Student: A proline sits in a loop at this site on the target, a GAF domain-containing protein. What does a minibinder need to fit around it?

The target sequence is: MPFKQLANHQQDLTAELNAIAQQFGLHSLLIMESTPETMIVFAANQQPIYNAGDAGPKSVQPGCHELYCERVVDTQSPLLVADAAADEEWRGNEDLVKFGLGVYYGLPIMHRGEAIGTVCALNDKAFDFAEGEPSAIERLNQLKLRIEQLL

The starting binder, 82 residues long, is: GRPPTPEEKEALKKLEEYLKQAKELREKAKAGEFTLKDFLKLMHIEHEVYRLARRYPYVGKAPREEFDEIAREITIEWTKMQ

Backbone model:
Amino acid sequence: MPFKQLANHQQDLTAELNAIAQQFGLHSLLIMESTPETMIVFAANQQPIYNAGDAGPKSVQPGCHELYCERVVDTQSPLLVADAAADEEWRGNEDLVKFGLGVYYGLPIMHRGEAIGTVCALNDKAFDFAEGEPSAIERLNQLKLRIEQLL
Amino acid sequence: GRPPTPEEKEALKKLEEYLKQAKELREKAKAGEFTLKDFLKLMHIEHEVYRLARRYPYVGKAPREEFDEIAREITIEWTKMQ
């Protein structure tokens, strides 16, 4: 139940997601909870696609495509997709196909050696996550650490 | 077992090269010399290793597992320094 431990921080974390989105001009900033069969939006910046509480099935269900955040949880490693439309493995991704979100950077939230969720950004336009001081990569890495310190 | 195809031999060769690069990156991280450019390189080779593992699931299982462990170690250490 590690995400119950975060519930008291949801408003502060949402404010930080909004601040990061505004700072970098990124479409979506999400904190996702991972369960065995689903990915659940724990917190999201203000944008029209994802709302806290939204849930989607993982690809362990028949006919479901692998999600970006599912990959992060399964590998317990960061994922950077600079252009899903140009990537054979991501071209059919539903976030890209349905919403045009073909740009992704995500990090696992680790608790007691397990990836229990992700912190991530999605964008509908090309975006250089490494440019700037701090870069969006560095900023999201810092947010991951902050979340893990609250667990 | 059957002999590996030329494609499987090339995949193993690539995987061993990526493992070598990961070990070099780990040494940079231990020395406190790991940069954002190194992180981008790590993410690139991690993606390529993942593609090899999906394409050739029975090729190089041990070096793939070693690569994944090293990449995770690097990411944990570098993220803590941010």

Tutor: That is the target's Pro78, and the binder faces it with its second and third helices. All the structures and binding effects here come from computation rather than measurement.

Student: What happens with histidine in place of the binder's Leu36 and aspartate in place of Tyr50?

Tutor: That candidate ranks worse, so the start remains the parent sequence. Both positions are in helix 2, where Leu36 rests against the target's Ala130 and Ile137, and Tyr50 against its Arg71 and Thr75. The candidate cannot be placed reliably, so lost hydrophobic packing is only a plausible explanation.

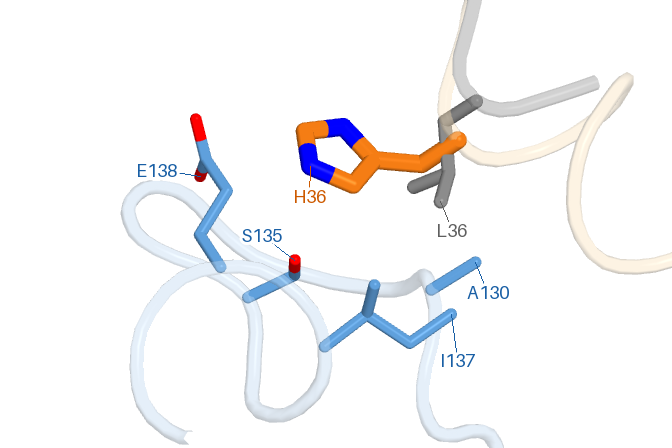
Histidine in place of Leu36 near target Ala130 and Ile137, with the old side chain gray, the new one orange and target residues blue. In every panel, a dashed line is a polar contact in that particular model; the description keeps to bonds found in a majority of the models.

Student: And methionine in place of Ala71, with aspartate in place of Thr79?

Tutor: This helix 3 pair is expected to enhance affinity, and both enter the parent sequence. Met71 grazes the target's Ser77, where alanine had no stable contact. Thr79 lay against the target's Asn141, Lys144 and Leu145, while aspartate keeps only Leu145. The binder's Gln82 gains packing on that leucine, but two hydrogen bonds to the target disappear, as does Met43's contact with target Tyr105. These contacts do not readily explain the gain.

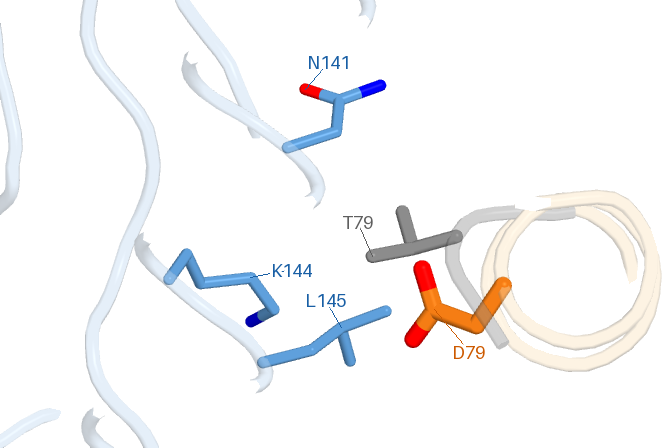
Aspartate in place of Thr79, with target Asn141, Lys144 and Leu145.

Student: What about histidine in place of Leu36 with phenylalanine in place of Arg51?

Tutor: It ranks far worse, with no dependable bound structure. In the parent sequence, Arg51 only brushes the target's Glu89. Putting polar histidine against the target's Ala130 and Ile137 is again a suspect, though neither substitution is isolated.

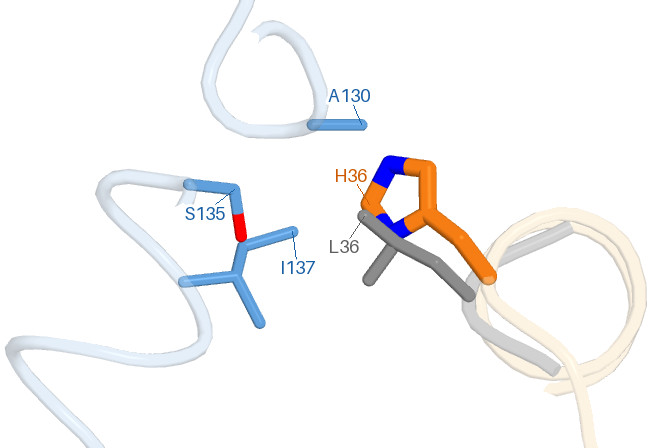
Histidine in place of Leu36, overlaid on the parent's pose near target Ala130 and Ile137.

Student: How does glutamine in place of Glu46 fare?

Tutor: It ranks far better and joins the parent sequence. Glutamate at this helix 2 position only skimmed the target's Ser77 and Pro78, whereas glutamine hydrogen-bonds to the Pro78 backbone. Proline has no backbone NH, so it offers only its carbonyl, an acceptor. Glutamine's amide can donate to it and a charged carboxylate cannot, which probably explains the gain.

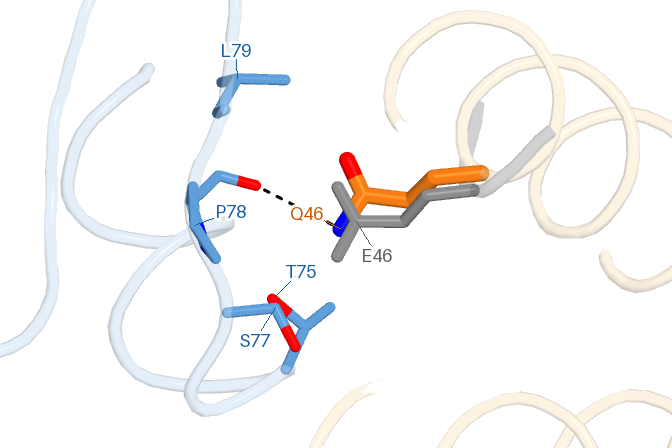
Glutamine in place of Glu46, with target Ser77 and Pro78.

Student: And lysine in place of Arg51?

Tutor: That is expected to reduce affinity, so arginine stays. Lysine keeps the positive charge and makes fuller contact with the target's Glu89 than arginine does, so the contacts leave this loss unexplained.

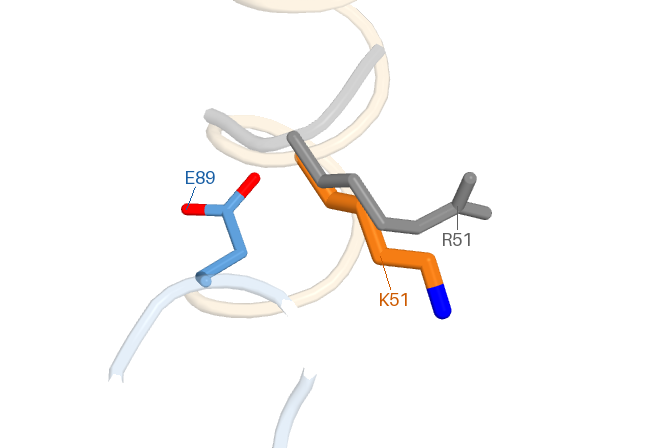
Lysine in place of Arg51, beside target Glu89.

Student: What does leucine in place of Phe39 do?

Tutor: The candidate ranks worse. From helix 2, the phenylalanine ring lies against the target's Pro78, Tyr105 and Ile137. Leucine loses the proline and scarcely reaches the other two. The binder's Met43, Tyr50 and Met71 pick up contacts, but apparently these cannot make up for a broad ring spanning the patch.

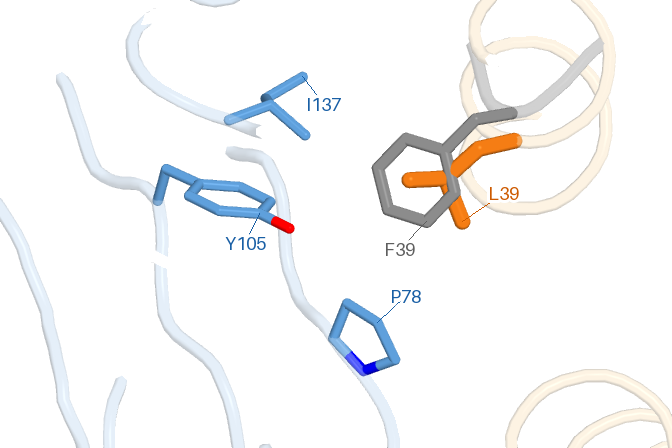
Leucine in place of Phe39, with target Pro78, Tyr105 and Ile137.

Student: Suppose we have threonine in place of Leu40 and methionine in place of His47.

Tutor: Together they are expected to reduce affinity greatly. Leu40 sits against the target's Ala130, which the shorter threonine hardly reaches. His47, further along helix 2, packs against and hydrogen-bonds to the target's Asp87, while methionine has no side-chain donor and only grazes it. The binder's Arg51 gains a salt bridge to that aspartate, but its Asp79 comes near the like-charged target Glu148. Either substitution could be responsible.

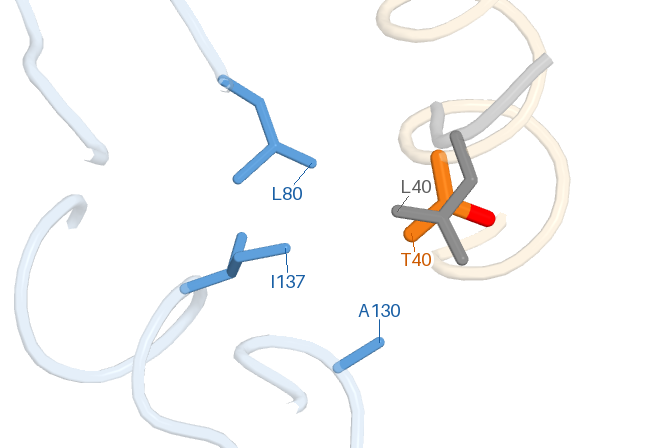
Threonine in place of Leu40, with target Leu80, Ala130 and Ile137.

Student: What about tyrosine in place of Phe39 and lysine in place of Arg55?

Tutor: The ranking is about the same, and the parent sequence is kept. Tyrosine still meets the target's Tyr105 and Ile137 and adds a hydrogen bond to Tyr105, but loses Pro78. The binder's Trp78 also gains packing and a hydrogen bond with target Asn141. Neither residue at binder position 55 makes a lasting contact. Extra hydrogen bonds need not pay, perhaps because polar groups must give up water to form them.

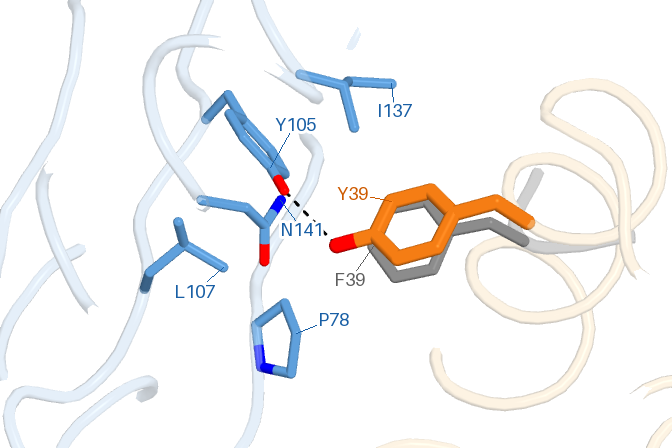
Tyrosine in place of Phe39, with target Pro78, Tyr105 and Ile137.

Student: And glutamate in place of Arg54?

Tutor: That ranks far worse. Arg54, in helix 2, forms salt bridges with the target's Glu66 and Glu89, despite lying close to its Arg71. Glutamate loses both bridges and brings negative charge near Glu89. The binder's Tyr50 also leaves target Thr75, and Asp79 approaches target Glu148. The two acidic loop residues seem to matter more here than the nearby arginine.

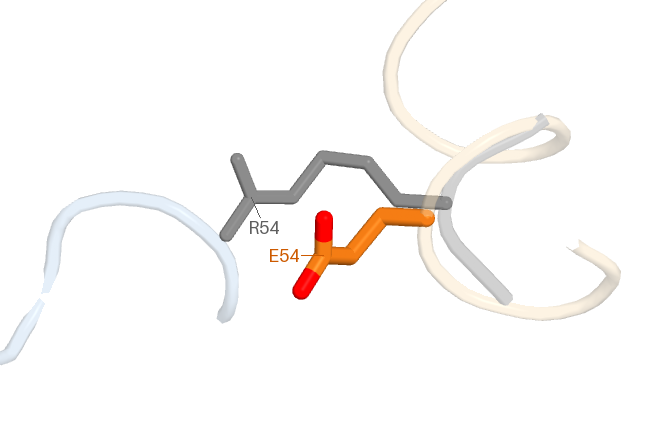
Glutamate in place of Arg54, with the parent binder overlaid on the candidate's pose.

Student: How about isoleucine in place of Phe39 with arginine in place of Gln82?

Tutor: This candidate ranks far worse and has no trustworthy placement. Gln82, the binder's terminal residue, had rested on the target's Leu145. Branched isoleucine may cover the patch around target Tyr105 poorly, as leucine does, but arginine could contribute too.

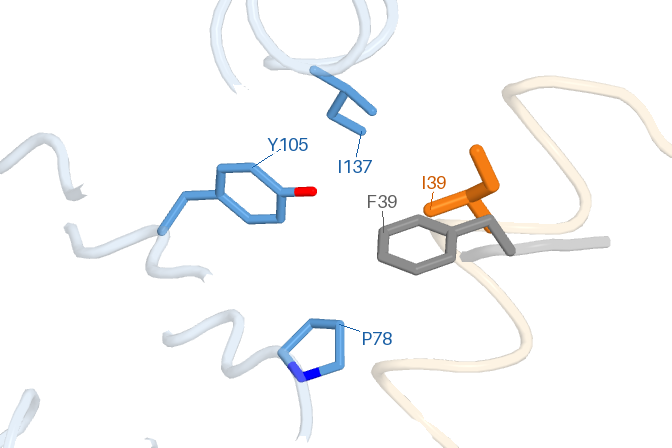
Isoleucine in place of Phe39, with target Pro78, Tyr105 and Ile137.

Student: What comes of phenylalanine in place of Leu40 and serine in place of Asp79?

Tutor: They are expected to reduce affinity. Phenylalanine reaches the target's Leu80 and Ile137 as well as Ala130, while serine nearly loses aspartate's contact with target Leu145. The ring may fit awkwardly, or serine may cost more than the ring gains.

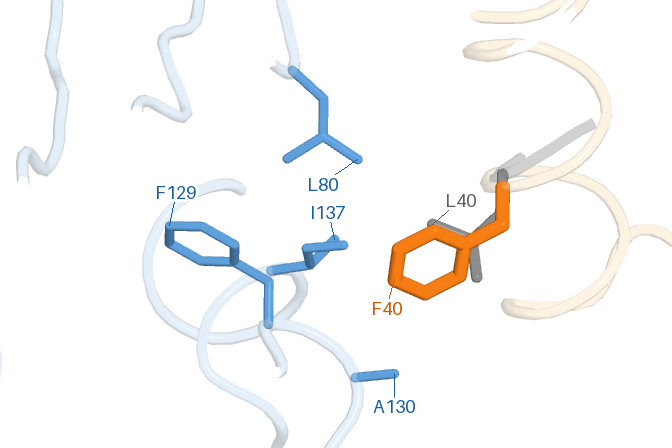
Phenylalanine in place of Leu40, with target Leu80, Ala130 and Ile137.

Student: And lysine in place of both Leu36 and Tyr50?

Tutor: It ranks far worse, and its bound arrangement is uncertain. The parent sequence uses these positions to cover the target's Ala130, Ile137 and Thr75. Burying charges against those uncharged residues would probably be costly.

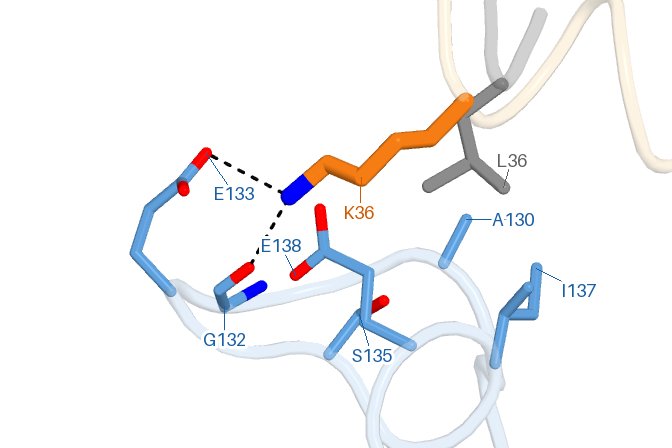
Lysine in place of Leu36, with target Ala130, Ser135 and Ile137.

Student: What about proline in place of Phe39 and tryptophan in place of His47?

Tutor: The pair is expected to reduce affinity sharply, and no reliable complex emerges. Proline removes the aromatic ring and may distort helix 2, while bulky tryptophan may not reproduce histidine's hydrogen bond to the target's Asp87.

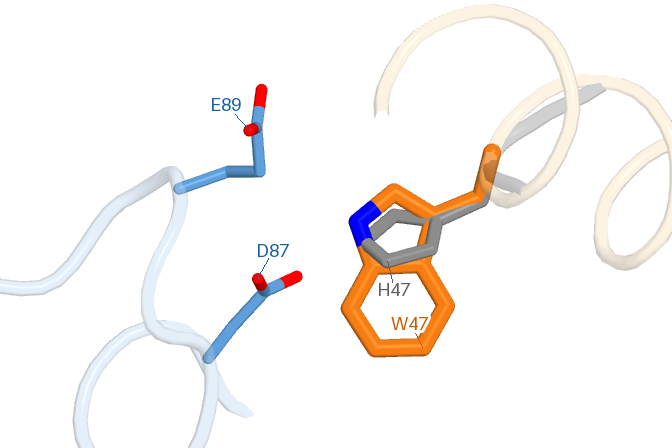
Tryptophan in place of His47, overlaid on the parent's pose near target Asp87 and Glu89.

Student: How do tryptophan in place of Leu36 and leucine in place of Arg64 fare?

Tutor: They rank far worse. Tryptophan keeps the target's Ala130 and Ile137 and adds Leu80, and the binder's Met43 gains target Leu79. In helix 3, Leu64 loses arginine's faint contact with target Thr75. The contacts do not account for so large a drop, though crowding by tryptophan is possible.

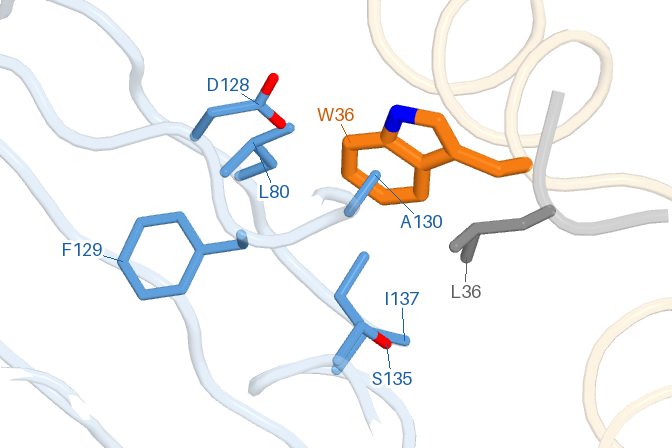
Tryptophan in place of Leu36, with target Leu80, Ala130 and Ile137.

Student: And arginine in place of Phe39 with serine in place of Gln46?

Tutor: That candidate ranks far worse, without a credible pose. Arginine would bring charge into a largely nonpolar patch, and serine is probably too short for glutamine's hydrogen bond to the target's Pro78. Their effects cannot be separated.

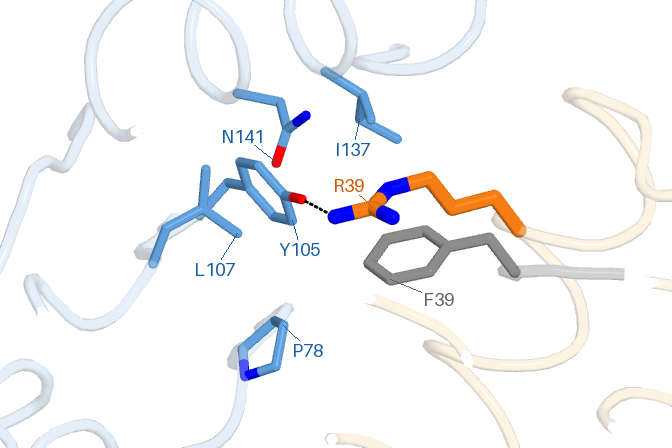
Arginine in place of Phe39, with target Pro78, Tyr105 and Ile137.

Student: What happens with lysine in place of Arg55 and methionine in place of the binder's Thr75?

Tutor: This is expected to enhance affinity, and both enter the parent sequence. The threonine, in helix 3, touched the target's Pro78 in the starting design but had since lost steady contact. The longer, nonpolar methionine settles against that proline ring. Binder position 55 still makes no lasting contact, so methionine is the likelier contributor, although no candidate tests it alone.

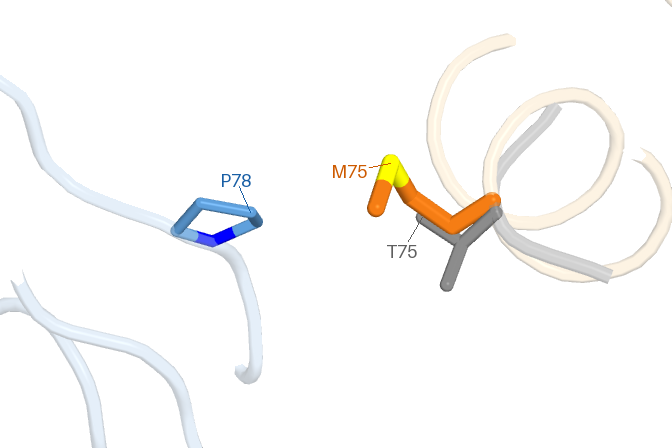
Methionine in place of the binder's Thr75, beside target Pro78.

Student: Which design is best overall?

Tutor: That one, which ranks far better than the start and has a confidently predicted interface. It carries glutamine in place of Glu46, lysine in place of Arg55, methionine in place of both Ala71 and Thr75, and aspartate in place of Thr79.

Its sequence is: GRPPTPEEKEALKKLEEYLKQAKELREKAKAGEFTLKDFLKLMHIQHEVYRLARKYPYVGKAPREEFDEIMREIMIEWDKMQ

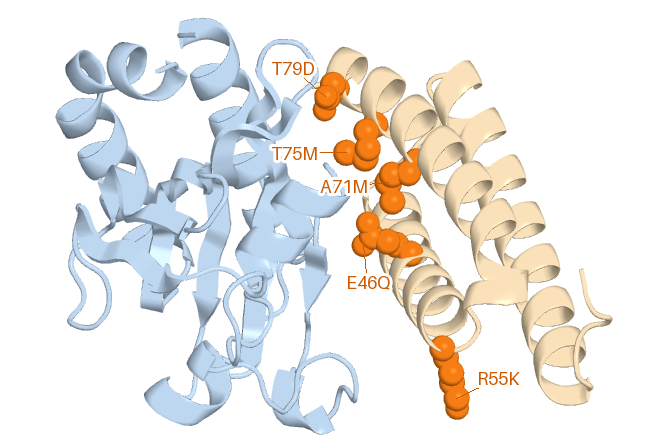
The whole final complex, with the target pale blue, the binder pale orange and side chains that differ from the start as orange spheres.

Student: So what does this target want from a binder?

Tutor: The predictions favor a hydrophobic face on helix 2. An aromatic ring at binder position 39 spans the target's Pro78, Tyr105 and Ile137, with leucines at 36 and 40 near its Ala130. The binder's Met43 and Met75 also cover the proline, and Tyr50 covers target Thr75.

Around that core, they favor matched polar partners. The clearest are the binder's Gln46, donating to the target's Pro78 backbone, and Arg54, pairing with its Glu66 and Glu89. In the final model, His47 also hydrogen-bonds to target Asp87, and Asp79 forms a salt bridge with target Lys144, though neither position is tested alone.

The predictions disfavor leucine at binder position 39, acids at 46 or 54, and lysine at 51. On the weaker evidence of paired substitutions, also avoid charged, polar or oversized residues at 36, and isoleucine, proline or arginine at 39. Matching each side chain's shape and chemistry to its patch appears to count for more than adding contacts.